# Minibinder mutations at the surface of a Mycolicibacter Mce protein

The target was an Mce protein from Mycolicibacter.

Target sequence: MLLLLAAGLVAAGFVGLRDHVASQALARDNAEAIAAAKECVVATQAPDGRDIALAQQKILNCTTGEFRTQVALYAEMFVHAYQAAKVHAELTEMGAAVERNNPDGSVDALVAFRVKIDNIETQGKEVGYRLRARMVREDGQYRIAKLDQVAR

Starting binder: DRRRRILRRLRRLRRQFRRAMRRAIARVRRARRRRRRRRDDDDLADALEDIVKIIMEYFFKFQELFDQL

Here is the predicted structure of the unmutated complex.
């Protein structure tokens, strides 16, 4: 009787520890995915038009898959638009959360932010956006494989 | 041919974006000239906001068409 009770307590303790370690690893992965999503959203949505080559490099470095191929075709046009308009855009009040951990290891993140137009000549106005980013781990680094605008 | 139709739509969308940006930039330039004379910020702020909204709108319009290829 006592040996069965002792074995049961040891087994329960082992299962509890295993679940705790797995939960910590998931939390670390999700934090990495969120940080990468925020950084890449800044690069794609508020590129610095004063250095077009660097802005394009940042966009390509943080994206992957078919999305990277698509962005490579049209990102220069959008960076040039910021330059031509002489608009300085800044992302503020940025928050992100994991929406879903997918079975293939990718992470769906929701990213909310405001775009502040900071012009020396005027007070900036702010416009809010919500995006959904699919984060894929590639070469030890999370990159955006898909980016969609979310209505809310 | 579906692929050719989508490529034509992409070229049309690019032209639409360029026209919208030219008009919006012209509005910003006019508002900057008025601001210097009258020191009125509101028109310039609105024109700058439109630039960002157009860029954001077209960014996702391009993605939607590319996804159909």
């Amino acid at each position: 009787m006592l040996l069965l009770l002792a074995a049961g307590l040891v087994a329960a303790g082992f299962v509890g520890l295993r679940d705790h370690v797995a939960s910590q690893a998931l939390a670390r992965d999700n934090a990495e995915a969120i940080a990468a999503a925020k950084e890449c959203v800044v690069a794609t949505q508020a590129p610095d038009g004063r250095d077009i080559a660097l802005a394009q490099q940042k966009i390509l470095n943080c994206t992957t898959g078919e999305f990277r191929t698509q962005v490579a075709l049209y990102a220069e046009m959008f960076v040039h638009a910021y330059q031509a308009a002489k608009v300085h855009a800044e992302l503020t009040e940025m928050g992100a959360a994991v929406e879903r951990n997918n079975p293939d290891g990718s992470v769906d993140a929701l990213v909310a932010f405001r775009v502040k137009i900071d012009n020396i000549e005027t007070q900036g106005k702010e416009v809010g956006y919500r995006l959904r980013a699919r984060m894929v781990r590639e070469d030890g680094q999370y990159r955006i494989a898909k980016l969609d605008q979310v209505a809310r | 041919d579906r692929r050719r139709r989508i490529l034509r739509r992409l070229r049309r969308l690019r032209r639409q974006f360029r026209r919208a940006m030219r008009r919006a930039i012209a509005r910003v330039r006019r508002a900057r000239r008025r601001r210097r004379r009258r020191r009125d910020d509101d028109d310039l702020a609105d024109a700058l906001e439109d630039i960002v909204k157009i860029i954001m709108e077209y960014f996702f319009k391009f993605q939607e068409l590319f996804d159909q290829l």

All structures and binding outcomes described here were computed rather than measured.

## Helix 2 and the target's strands

With D41E+M56H, computed binding went up. Binder M56 had rested against target Q45 and Y129; histidine kept the Y129 contact and formed hydrogen bonds to target Q45 and Q149. Binder E41 only grazed the target loop at E121 and T122, where D41 had leaned on T122. A polar ring between glutamines is a plausible source of the gain, although the mutations were not tested separately. Both entered the baseline, the best design so far.

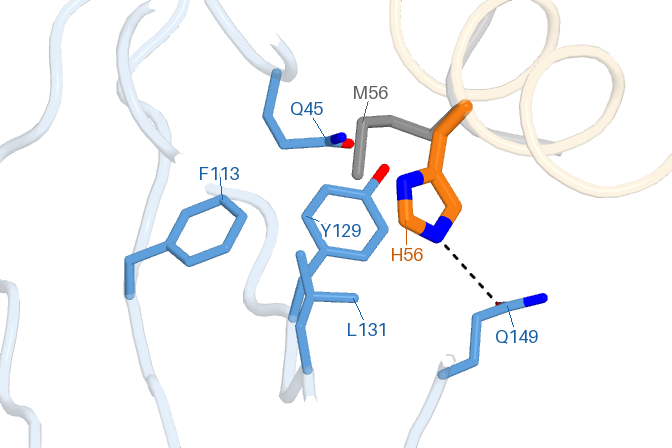
M56H near target Q45, Y129 and Q149, with the old side chain in gray, the new one in orange and target residues in blue. These views use one predicted model apiece and draw its polar contacts as dashes; the text counts only contacts that most of the models share.

H56Y+Q63Y+D67H underperformed the baseline in silico. Binder Y56 reached target F113 and still bonded to Q45, but lost the hydrogen bond to Q149. Binder Y63 gave up glutamine's bond to the target L147 backbone while touching F67, Q70 and K146, and binder H67 lacked aspartate's bond to target Q70. The added ring contacts may not have compensated for the lost hydrogen bonds. The variant was dropped.

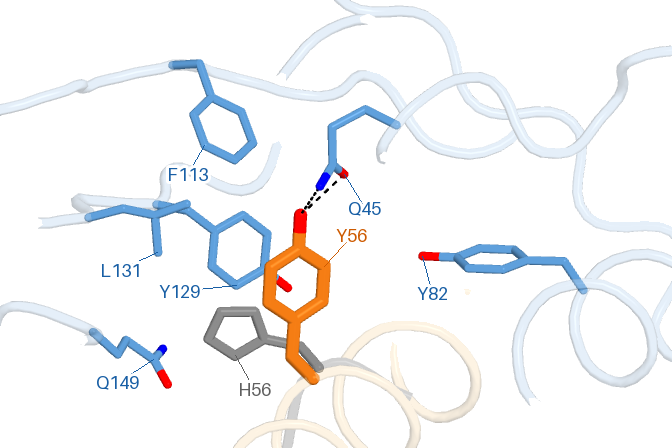
H56Y among target Q45, F113, Y129 and Q149.

## The loops around target K86 and E121

Predicted binding was reduced by R32L. In binder helix 1, R32 had donated hydrogen bonds to the backbone of target A85 and K86 and formed salt bridges with D118 and E121. Leucine, shorter and uncharged, made no lasting contact with the target. This lone mutation suggested that the site favors a long, positive hydrogen-bond donor, and R32 was retained.

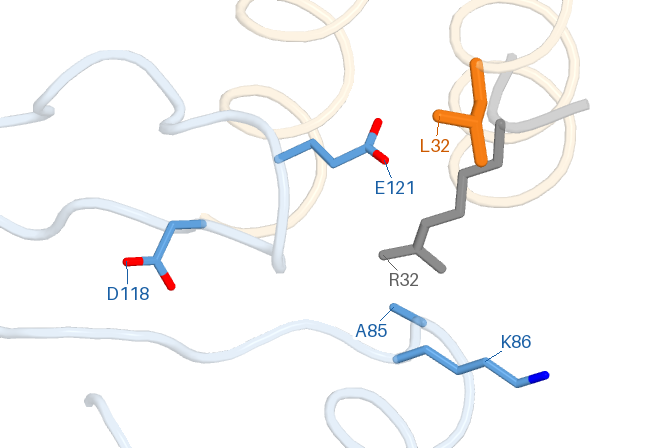
R32L beside target A85, K86, D118 and E121.

R35F+F66Y was predicted to bind worse and was not kept. Binder F35 still lay against target E121 but could not reproduce arginine's salt bridge, although neighboring binder R36 picked one up. At the far end of helix 2, binder Y66 met target Q70, L73 and Y74 just as phenylalanine had, with no hydrogen bond from its new hydroxyl. Either mutation could have contributed.

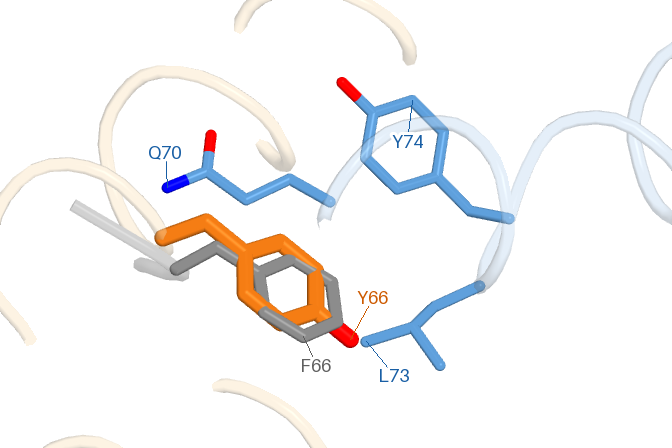
F66Y against target Q70, L73 and Y74.

Computed binding fell sharply with M21Q+L44R, leaving the baseline as it was. Binder Q21 remained against target A81, and binder R44 added a hydrogen bond to target T122, which leucine had only touched. Elsewhere, binder R32 lost its bonds to the target A85 and K86 backbone. Replacing hydrophobic side chains with polar ones may have disturbed how the helices sat, but the local contacts did not explain so large a decline.

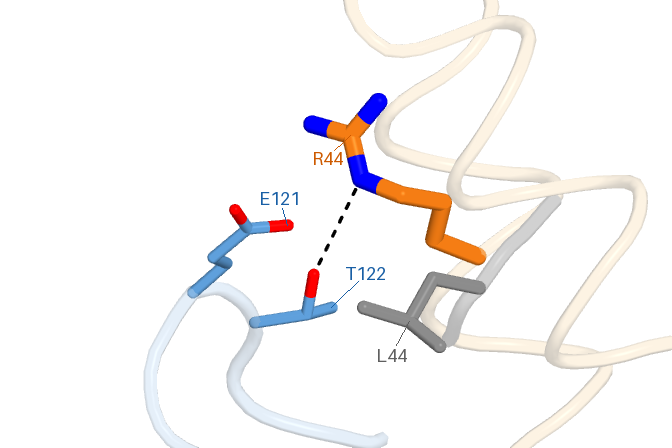
L44R next to target E121 and T122.

## The helical face at target F78 and the E121 loop

The single mutation I55A improved predicted binding and was carried forward. Binder I55, midway along helix 2, had contacted target F78, A81 and Y82, whereas alanine touched only F78. Meanwhile, binder R14 regained a contact with target M77 and binder H56 settled against target Q149, although some hydrogen bonds elsewhere disappeared. The branched isoleucine may have crowded this spot, and alanine also suits a helix well.

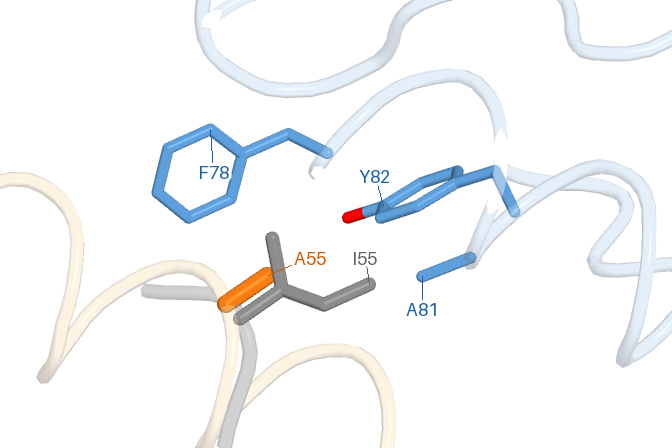
I55A facing target F78, A81 and Y82.

R35F, now tested alone, sent computed binding down. In this baseline, binder R35 both touched target E121 and donated a hydrogen bond to its backbone; phenylalanine preserved only the touch. Together with the earlier R35F variant, this suggested that the acidic loop prefers a polar, positive partner to an aromatic ring. Arginine stayed.

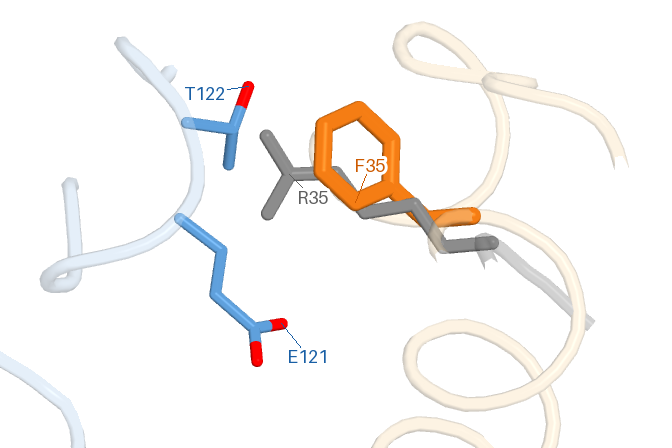
R35F by target E121 and T122.

F62M was also expected to hurt and was set aside. The ring of binder F62 had spanned target Y74, M77 and F78, while methionine reached only Y74. Binder Y58 lost its contact with target F78 as well. A broad, rigid ring probably covers this hydrophobic patch better than a thin, flexible chain.

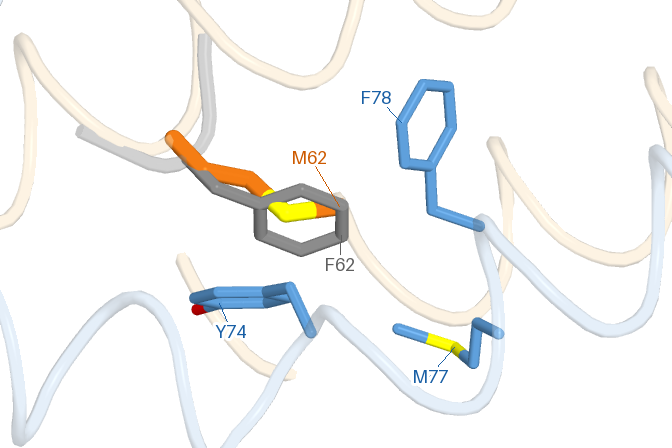
F62M opposite target Y74, M77 and F78.

E41A+Y58F left predicted binding essentially unchanged, so the baseline stood. Binder residue 41 only skimmed the loop at target E121 and T122 as either glutamate or alanine. Binder F58 lay against target F78 as tyrosine had. Neither the acidic group nor the hydroxyl appeared to contribute much.

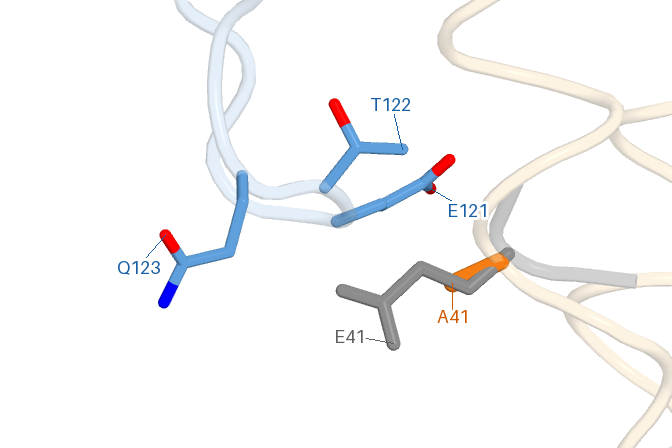
E41A near target E121, T122 and Q123.

## Aromatic residues along both binder helices

R32Y+Y58V+F60S underperformed severely in silico, and the binder could no longer be placed reliably on the target. The variant removed binder R32 from target A85, K86 and E121, the Y58 ring from target F78, and the F60 ring from target L131, L147, D148 and Q149. Losing polar and hydrophobic anchors together probably caused the decline, but their shares could not be separated. None of these mutations was kept.

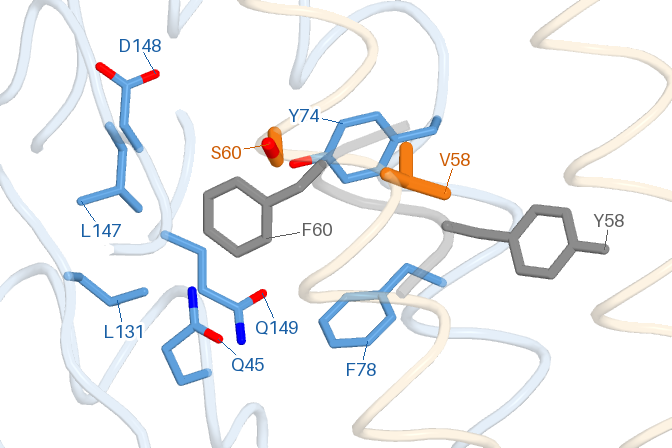
F60S and Y58V, shown with target F78, L131, L147, D148 and Q149.

For L10Y+E41L+F66Y, computed binding went down, and the baseline was retained. Binder residues 10 and 41 had only marginal contact before and after, the former shifting from target Y74 to L73 and the latter staying near E121 and T122. Binder Y66 kept target Q70 and L73 but lost Y74. F66Y had now appeared in two weaker predictions, though never alone, so a penalty for its hydroxyl remained tentative.

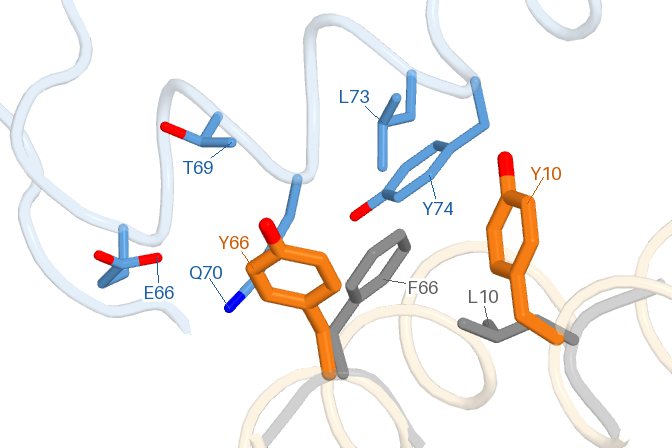
F66Y and L10Y near target Q70, L73 and Y74.

F17Y+E49V+Q63G outperformed the baseline in silico and replaced it. Binder Y17 preserved phenylalanine's contacts with target M77 and F78 and added a hydrogen bond to the M77 backbone. Binder V49 retained only faint contact where glutamate had lain against target I117, K125 and V127. Binder G63 gave up glutamine's contact with target F67, and binder D67 recovered its bond to target Q70. The new tyrosine bond and the reduced bulk on helix 2 were both plausible contributors, but neither was isolated.

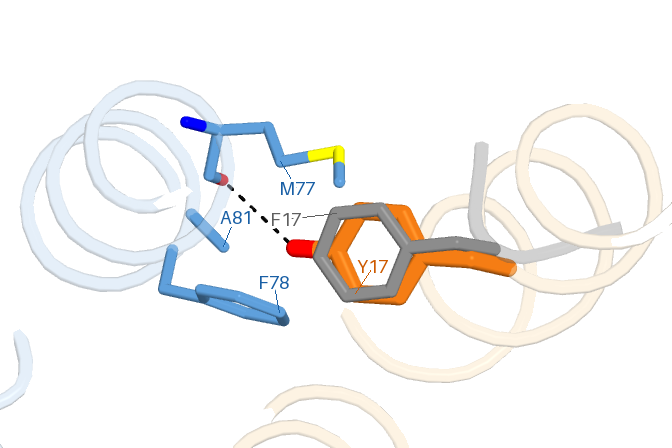
F17Y alongside target M77, F78 and A81.

## The middle and C-terminal end of helix 2

Predicted binding was greatly reduced by A55Y+F59S, which was discarded. Binder F59 had nestled among target T44, F67, V71, Y74 and F78, and serine retained only Y74. Binder Y55 extended toward the same area, touching target Y74 and F78 and bonding to the T44 backbone. Binder Y17 also shifted its hydrogen bond from target M77 to Y74, suggesting a displaced interface. A large ring at 55 apparently could not stand in for the one at 59, and may itself have caused crowding.

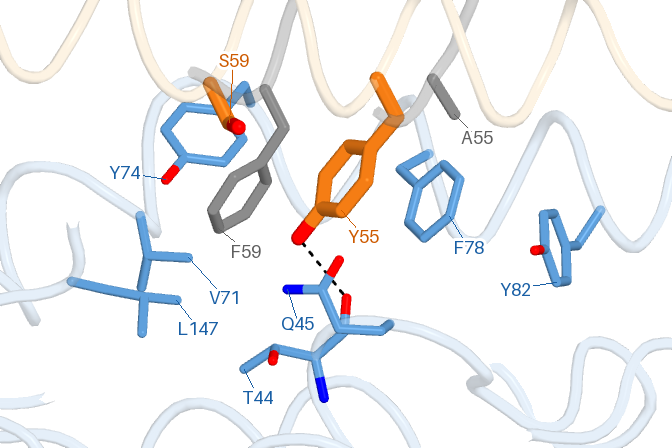
F59S and A55Y among target T44, V71, Y74, F78 and Y82.

R14K+V49S+F60M was predicted to bind worse than the baseline and was not adopted. Binder K14 reached target M77, where arginine had lacked a stable contact, and binder S49 rested more firmly than valine against target K125. Binder M60 held target L131, L147 and Q149 but lost D148, while neighboring binder F59 lost target Y74. Poorer filling of the site on the target's strands was a possible cause, though the other mutations may have contributed.

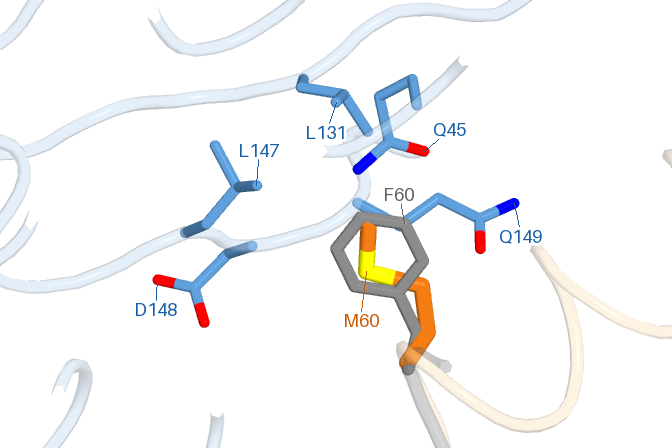
F60M over target L131, L147, D148 and Q149.

A55N+F66L made no clear difference to computed binding, and the baseline was kept. Binder N55 contacted target F78 and Y82, which alanine had merely brushed, and bonded to the F78 backbone. However, binder Y17 and R32 lost their bonds to the target M77 and K86 backbone, respectively. Binder L66 met target Q70, L73 and Y74 as phenylalanine had. Both substitutions seemed tolerated, although opposing effects could have canceled.

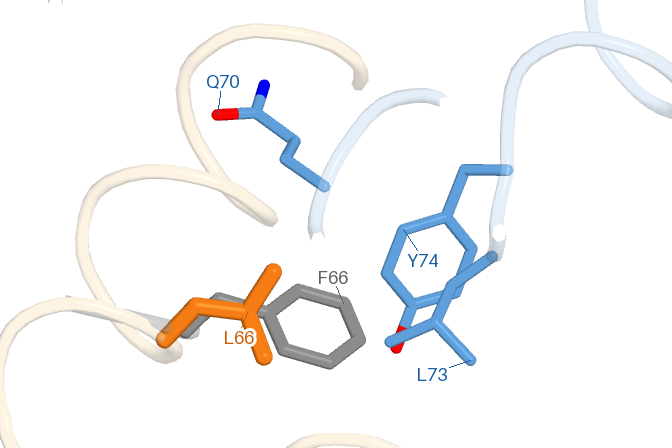
F66L beside target Q70, L73 and Y74.

I25V+F60N+G63W was expected to hurt considerably and yielded no dependable model of the complex, so it was dropped. Binder I25 had contacted target A81 and A84, F60 had covered target L131 and L147, and G63 had sat near target Q70 and Y74. A polar residue on the hydrophobic strand patch, or tryptophan in a space left by glycine, could each have disrupted the fit. Without a reliable structure, these remained inferences.

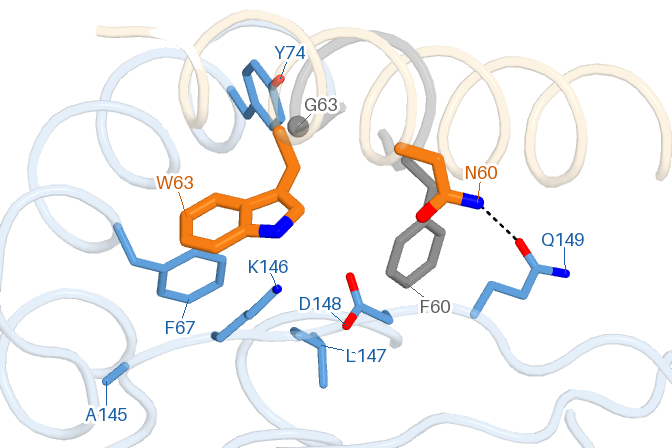
G63W and F60N, shown with target F67, Y74, L147, D148 and Q149.

## The resulting interface

The best design combined F17Y+D41E+E49V+I55A+M56H+Q63G. It was predicted to bind far better than the starting binder, and its interface was modelled with confidence.

Final binder: DRRRRILRRLRRLRRQYRRAMRRAIARVRRARRRRRRRRDEDDLADALVDIVKIAHEYFFKFGELFDQL

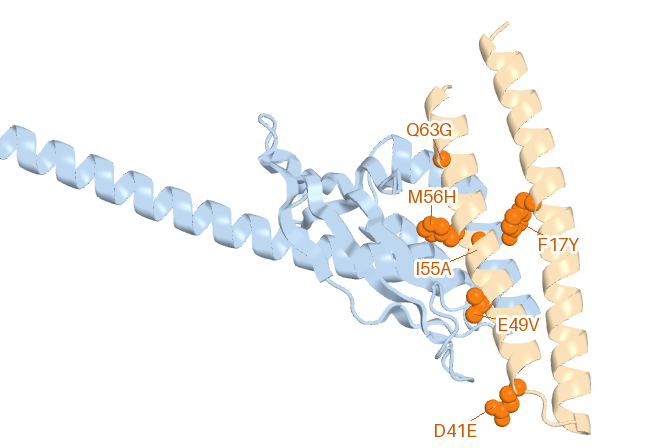
The final complex, with the target in pale blue, the binder in pale orange and side chains that differ from the start as orange spheres.

The predictions favored an aromatic core on binder helix 2: F59 among target T44, F67, V71, Y74 and F78, F62 across target Y74, M77 and F78, and F60 on target L131 and L147. Every variant that replaced one of these rings underperformed, although only F62 was tested alone. Binder Y58 and F66 flanked this core and appeared to tolerate phenylalanine and leucine, respectively. Binder M21, I25, L48, I51 and V52 supplied further hydrophobic contact.

Around the core, the predictions favored well-placed hydrogen-bond donors. Arginine was preferred at binder 32, facing the target A85 and K86 backbone, and at 35, near target E121, although R35 was not among the final design's main contacts. Binder H56, bridging target Q45 and Q149, and Y17, bonded to the target M77 backbone, arrived in improved variants alongside other mutations. A compact residue was favored at binder 55, and possibly at 63, while position 41 appeared to matter little.

The predictions argued against hydrophobic replacements for those arginines and against thinner or polar replacements for the core rings. With less certainty, they also disfavored large rings at binder 55 and 63, tyrosine at 66, and polar residues at 21 and 44 together.